# Design review of an antibody Fv against bacterial acylphosphatase

The surface covered by this Fv lay along a helix and a neighbouring strand of bacterial acylphosphatase. The helix carried acidic side chains at one end and arginines at the other, while the strand offered leucines. All structures and binding effects below are model predictions, and experiments might show something different.

Target: MTIIRVHLQIAGRVQGVGYRAFTHQQAQLQGLSGYVRNLADGRVEAVAEGSENAIEALIRACRRGPQLARVDQVQLRLLDATGEFSDFLIRR

Starting design: VH: QVQLQQSGPRLVRPSQTLSLTCAISGDSITSNGIYWSWIRQSPSRGLEWLGRTLVHSEVKNKYAVSVESRITVNPDTSRNQFTLQLNSVTPEDTALYYCARIPLFGLPPGNSVYWGQGTLVTVSS VL: QSALTQPASVSGSPGQSITISCTGTSSDFGEYASVHWYQQHPDKAPKVLLYEDSKRASGVSSRFSGSKSGNTASLTISGLQAEDQADYHCQSYTSNSRMVFGGGTKLTVL

The two are predicted to dock like this:
Amino acid sequence: MTIIRVHLQIAGRVQGVGYRAFTHQQAQLQGLSGYVRNLADGRVEAVAEGSENAIEALIRACRRGPQLARVDQVQLRLLDATGEFSDFLIRR
Amino acid sequence: QVQLQQSGPRLVRPSQTLSLTCAISGDSITSNGIYWSWIRQSPSRGLEWLGRTLVHSEVKNKYAVSVESRITVNPDTSRNQFTLQLNSVTPEDTALYYCARIPLFGLPPGNSVYWGQGTLVTVSS
Amino acid sequence: QSALTQPASVSGSPGQSITISCTGTSSDFGEYASVHWYQQHPDKAPKVLLYEDSKRASGVSSRFSGSKSGNTASLTISGLQAEDQADYHCQSYTSNSRMVFGGGTKLTVL
């Protein structure tokens, strides 16, 4: 099974609306490893490693976000997996 | 501007291999996060996604179940193009074939999905 | 691969509003699945009209709007004009990252 890594930067009304908790829940459902955190400029950053299908499911959820969020843009970079993550964490 | 220019034969006999080429200008086939894709259209089946490739990734090619035993999509980084090969064609493979540039994971920002001009391929004896 | 269901044809007169439906199963339209809409004029490649259910592609008139509720997405064209006569396709992804299209709807402007 091929494991890939994605780096996401999410812009919009995405902080203070439960976005990190939502992303963590979705990543757990898909068995992904990595992290999600708030950026100082108001964006959210996420890094996820796992199968292509699991990452696609995460990204689809993250484009919607939780009910109070407004997701304006998701920037994505496809990267090689490193295997450095054992679970999916919310970071500060 | 991104443009996709298709080439290839318009008539193919049954049991032969259909081969089409999609040349890319205004972008690189190695661009991050892009599925270089083939889609066909027929009156009976409408638009039908066939498959896609992505360069410099551990990501494997993915193909539609209906054709996966007969299809190959190959990138050619030196010529900035990608090809479709569909083996053992039948008249049911008669269709208008498009190549397309589709951002990864269904994340198209607005106008970032680009299509080739289309190639009508007839499979007939 | 199951196709999304669209009406085969719809018609309207200039100035009217029309709606084209696109219905899938829960696996086609899972909780976070997005629906995209393409407009295709005769002898042209499809072009993105709406993405992510309701977002308009650059340069698309505000007369085009979209929504999704449950397993049905809708494209609405208000103030119908002759140039709106075209085929309209909805598109989503299956749970295996494969694209799926509706059968297409031919819009005739009377």

Numbering runs sequentially along each chain, not by an antibody scheme. Binder residues are marked VH or VL, and unmarked residues belong to the target. Each candidate was built on the baseline, the best design up to that point.

## VH E58W and VL K55H

VH Glu58 in CDR-H2 only grazed Thr2 and Ile3, while VL Lys55 in CDR-L2 hydrogen-bonded to the Val71 backbone. The predicted result of mutating both was a loss of binding, so the baseline stood.

VH Trp58 rested against Thr2 and Asp80, but VL His55 found no steady partner, and some packing against the helix disappeared. Those losses may have outweighed the new contacts, though neither mutation was tested alone.

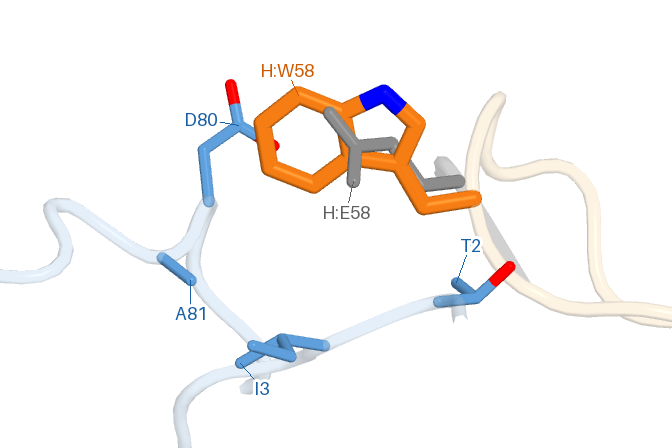
VH E58W is shown near Thr2, Ile3 and Asp80, with the old side chain gray, the new one orange and target residues blue. Here and below, any dashes link polar atoms that lie close in one sampled model; the text goes by what most predictions agree on, which may be fewer bonds.

## VL S97N

VL Ser97 in CDR-L3 hydrogen-bonded to Glu56. With asparagine there, binding was expected to be on par with the baseline, which was retained.

The amide bonded to Asn53, Glu56 and Arg60, while VH Leu107 lost contact with Arg63. The extra hydrogen bonds may only have replaced bonds to water.

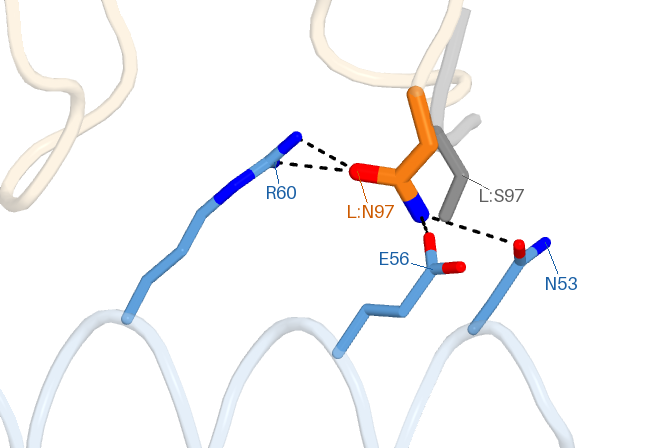
VL S97N is shown with Asn53, Glu56 and Arg60.

## VL E52Y

VL Glu52 in CDR-L2 formed a salt bridge with Arg63. Tyrosine brought no appreciable change in computed binding and was not kept.

It lay against Arg63 and hydrogen-bonded to it, apparently a fair exchange for the charge pair.

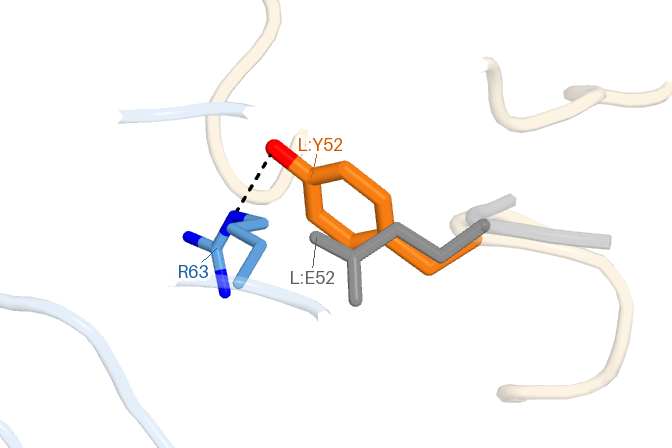
VL E52Y is shown beside Arg63.

## VH F105G

VH Phe105 in CDR-H3 sat against Glu52, Ile55, Glu56, Ile59 and Leu76. Glycine was a predicted upgrade to binding, and this candidate became the baseline.

The VH Gly105 backbone hydrogen-bonded to Arg63, VH Tyr35 engaged Glu56, and VH Leu104 traded Leu78 for Ile59. VH Leu107 lost its packing against the helix. Despite its broad contacts, the ring had probably kept the surrounding loops from settling more favorably.

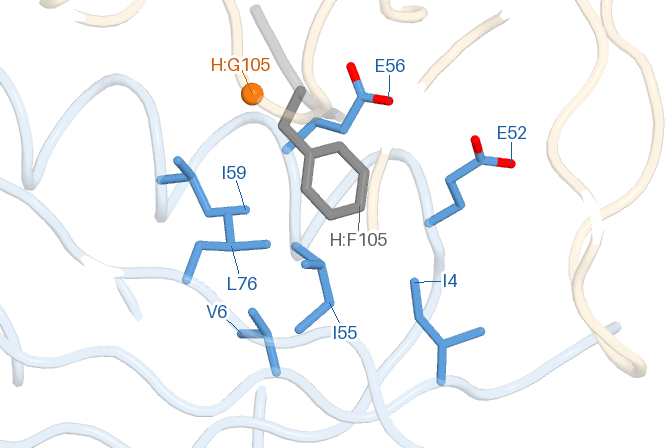
VH F105G is shown among Glu52, Ile55, Glu56, Ile59 and Leu76.

## VH L107D

VH Leu107 in CDR-H3 now only brushed Arg63. With aspartate in its place, modelled affinity was preserved, and the baseline stayed.

VH Asp107 formed a salt bridge with Arg63, but the arginine's bond to VH Gly105 was lost. One interaction seemed simply to replace another.

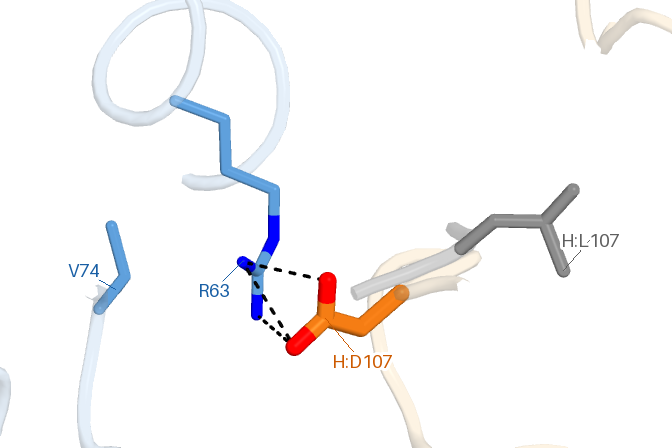
VH L107D is shown with Arg63 and Val74.

## VH G105F and VL Y32D

VH Gly105 held Arg63 through its backbone, and VL Tyr32 in CDR-L1 touched Phe22, Gln26 and Ala61, with a hydrogen bond to Gln26. Together the mutations were predicted to make the Fv bind far worse, and both were discarded.

The restored phenylalanine met Ile59 and Arg63 without the backbone bond. VL Asp32 contacted Arg64, which lost its salt bridge to VL Asp53, and VH His56 lost a bond to Asp80. Renewed bulk in CDR-H3, removal of the CDR-L1 ring, or both could have been responsible.

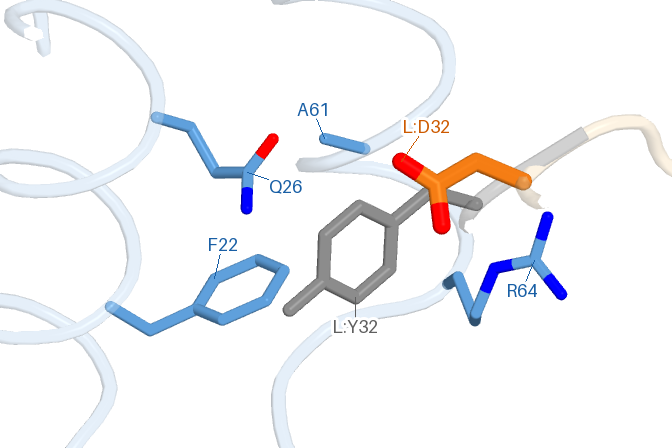
VL Y32D is shown with Phe22, Gln26, Ala61 and Arg64.

## VH G105R

This candidate changed only VH Gly105, the backbone partner of Arg63. In predicted binding, arginine was a loss relative to the baseline, so glycine remained.

VH Arg105 scarcely reached Ile59, the backbone bond vanished, and VH His56 let go of Leu79 and Asp80, although VL Glu52 regained its salt bridge. Taken with phenylalanine, this suggested that the position suited a minimal, flexible residue better than a large one.

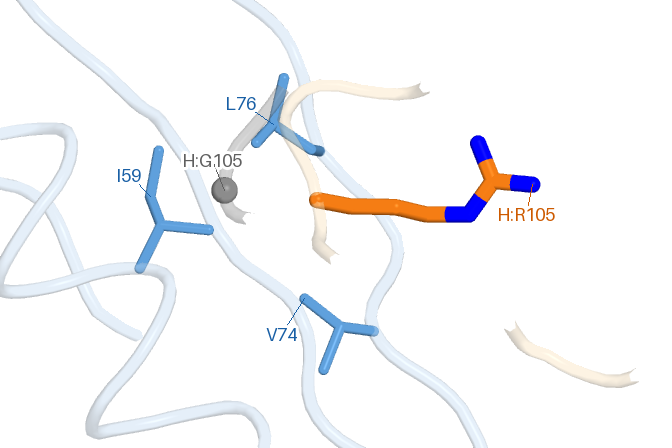
VH G105R is shown near Ile59, Val74 and Leu76, with the old binder laid onto the new pose.

## VL S34N

VL Ser34 in CDR-L1 made only glancing contact with Arg64. The asparagine variant was expected to bind about as well as the baseline and was set aside.

VL Asn34 bonded to the Arg60 backbone while VL Tyr32 lost its bond to Gln26, plausibly an even trade.

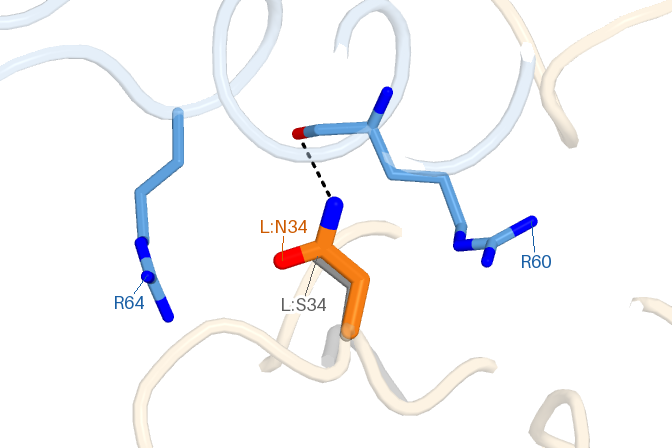
VL S34N is shown with Arg60 and Arg64.

## VH K60L

VH Lys60 in CDR-H2 lay just within reach of Thr2 and Glu52. Computed binding increased with leucine, which entered the baseline.

VH Leu60 nestled against both residues. Nearby, VH His56 met Leu79, VH Glu58 bonded to Thr2 and VH Lys62 formed a salt bridge with Glu56, though VH Leu104 left Ile59. A compact nonpolar side chain probably seated this edge better than a mobile, solvated lysine.

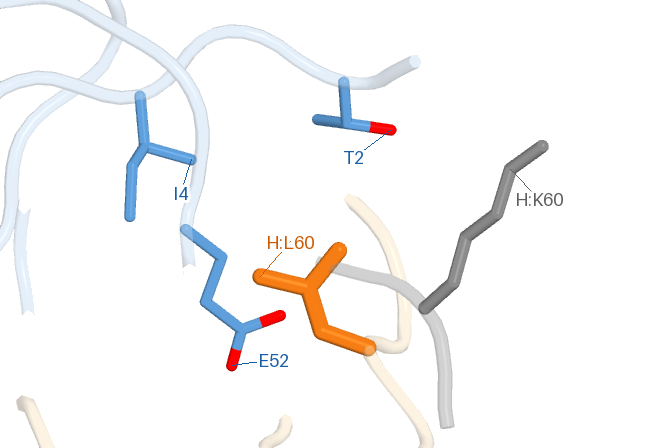
VH K60L is shown with Thr2, Ile4 and Glu52.

## VH N32Y and VL N96L

VH Asn32 in CDR-H1 lay against Arg77 and Leu78 and hydrogen-bonded to the Leu78 backbone. VL Asn96 in CDR-L3 skimmed Asn53. The pair of mutations was a large predicted downgrade and was dropped.

VH Tyr32 contacted Leu78, Leu79 and Asp80, bonding to Asp80 instead of the strand backbone. VL Leu96 remained marginal. The lost backbone bond was a plausible cause, but this candidate could not separate the mutations.

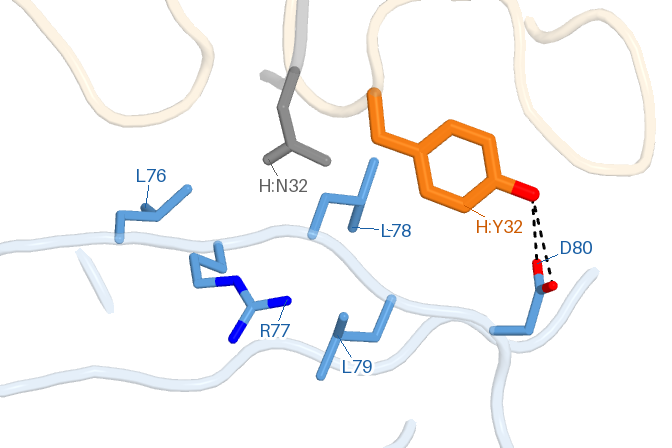
VH N32Y is shown along Leu76, Arg77, Leu78, Leu79 and Asp80.

## VL S97N with VH Gly105 and VH Leu60

In this baseline, VL Ser97 touched Glu56 and bonded to both Glu56 and Arg60. Modelled affinity again held level with asparagine, and serine stayed.

VL Asn97 bonded to Asn53 and Arg60, but Glu56 lost both its hydrogen bond from this position and its salt bridge to VH Lys62. The polar contacts appeared to be reshuffled without net benefit.

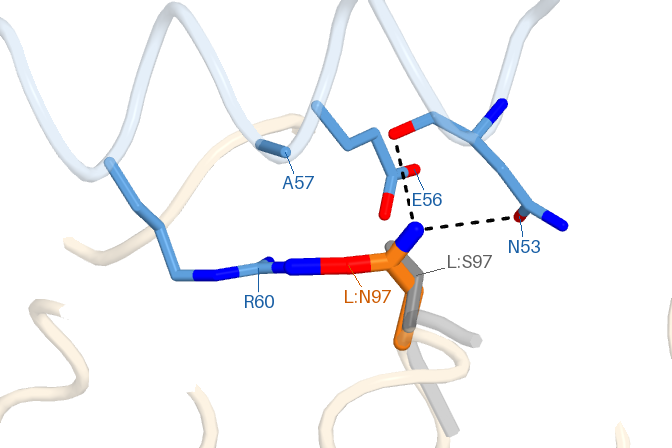
VL S97N is shown with Asn53, Glu56, Ala57 and Arg60.

## VL A33W

VL Ala33 in CDR-L1 hardly reached Arg64. Tryptophan was predicted to make the Fv bind no differently and was not adopted.

The ring made no lasting target contact, so its bulk probably went unused. Elsewhere, a new bond from the VL Thr94 backbone to Arg60 accompanied the loss of the bond from VL Tyr32 to Gln26.

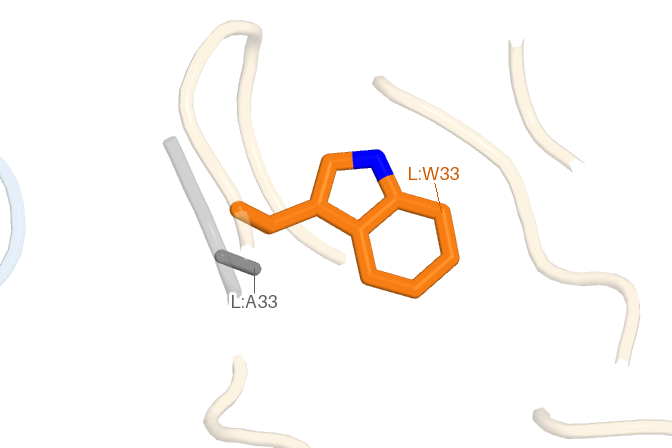
VL A33W is shown with no target residue close enough to draw.

## VL Y32S and VL D53G

VL Tyr32 contacted Phe22, Gln26, Ala61 and Arg64, and VL Asp53 in CDR-L2 formed a salt bridge with Arg64. Predicted binding for the double mutant came out at parity with the baseline, which was unchanged.

VL Ser32 made a backbone bond to Arg64, VL Gly53 had no stable contact, and VH Pro108 came against Arg63. The ring and salt bridge were apparently dispensable here, or the new contacts compensated.

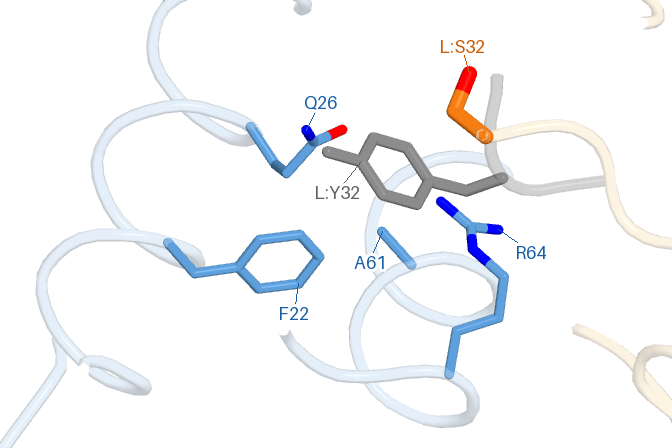
VL Y32S is shown with Phe22, Gln26, Ala61 and Arg64.

## VL S34N and VL S97W

VL Ser34 now hydrogen-bonded to Arg64, and VL Ser97 to Glu56 and Arg60. With both mutated, binding was expected to be stronger, and this candidate became the baseline.

VL Asn34 bonded to Arg60. VL Trp97 spread across Asn53, Glu56, Ala57 and Arg60 and bonded to the Asn53 backbone. VH Gly105 gained a backbone bond to Glu56, while VH Lys62 lost its salt bridge and VL Tyr32 left Phe22. The indole's coverage of the helix was a likely contributor, since VL S34N alone had been neutral. That was on an earlier baseline, however, so a joint effect remained possible.

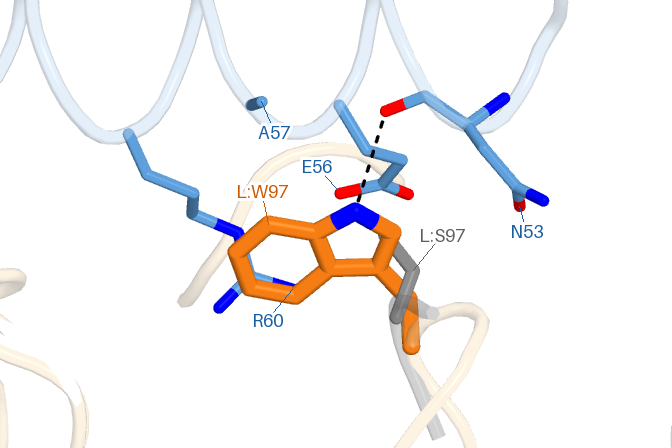
VL S97W is shown with Asn53, Glu56, Ala57 and Arg60.

## VL N96L

VL Asn96 now touched Asn53 and hydrogen-bonded to it. Computed binding was essentially unchanged by leucine, and the baseline stood.

VL Leu96 kept the contact without the bond, which therefore seemed to matter little. This also pointed to VH N32Y as the damaging member of the earlier pair, although the baselines differed.

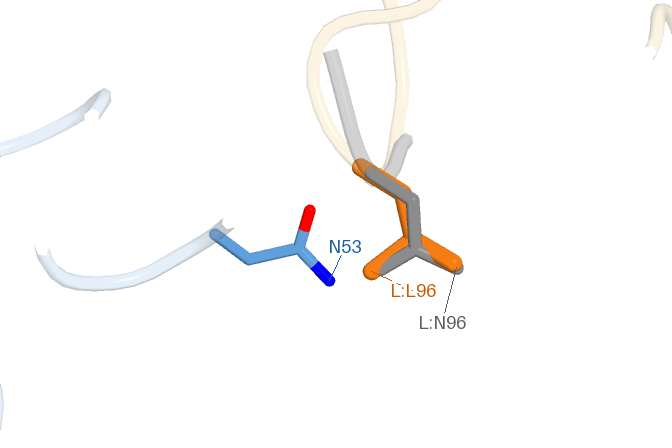
VL N96L is shown beside Asn53.

## The design with VH K60L, VH F105G, VL S34N and VL S97W

The best design carried these four mutations. It was predicted to bind far better than the starting Fv, and its interface was modelled with confidence.

Final design: VH: QVQLQQSGPRLVRPSQTLSLTCAISGDSITSNGIYWSWIRQSPSRGLEWLGRTLVHSEVLNKYAVSVESRITVNPDTSRNQFTLQLNSVTPEDTALYYCARIPLGGLPPGNSVYWGQGTLVTVSS VL: QSALTQPASVSGSPGQSITISCTGTSSDFGEYANVHWYQQHPDKAPKVLLYEDSKRASGVSSRFSGSKSGNTASLTISGLQAEDQADYHCQSYTSNWRMVFGGGTKLTVL

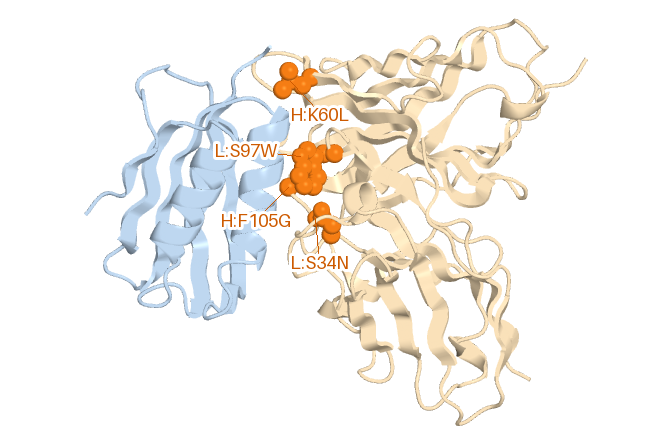
The whole final complex is shown with the target pale blue, the binder pale orange and the side chains that differ from the start as orange spheres.

## What the predictions favored

On the helix, the predictions favored glycine at VH 105, whose backbone bonded to Glu56 and Arg63, and the pairing of a broad aromatic at VL 97 with an amide at VL 34 around Arg60. VH Tyr35 and VH Arg52 supplied polar partners for the acidic end, and VH Leu104 covered Leu76 and Leu78, though none of these was varied. Along the strand and the adjacent N-terminus, the favored design kept a small amide at VH 32 to bond to the Leu78 backbone and placed a nonpolar side chain at VH 60 against Thr2.

The predictions argued against bulk at VH 105 and, less certainly, against tyrosine at VH 32 or the combination of VH E58W and VL K55H. Reworking side-chain contacts around Arg63 and Arg64 brought no predicted gain by itself, and a new hydrogen bond or salt bridge often just displaced an existing contact.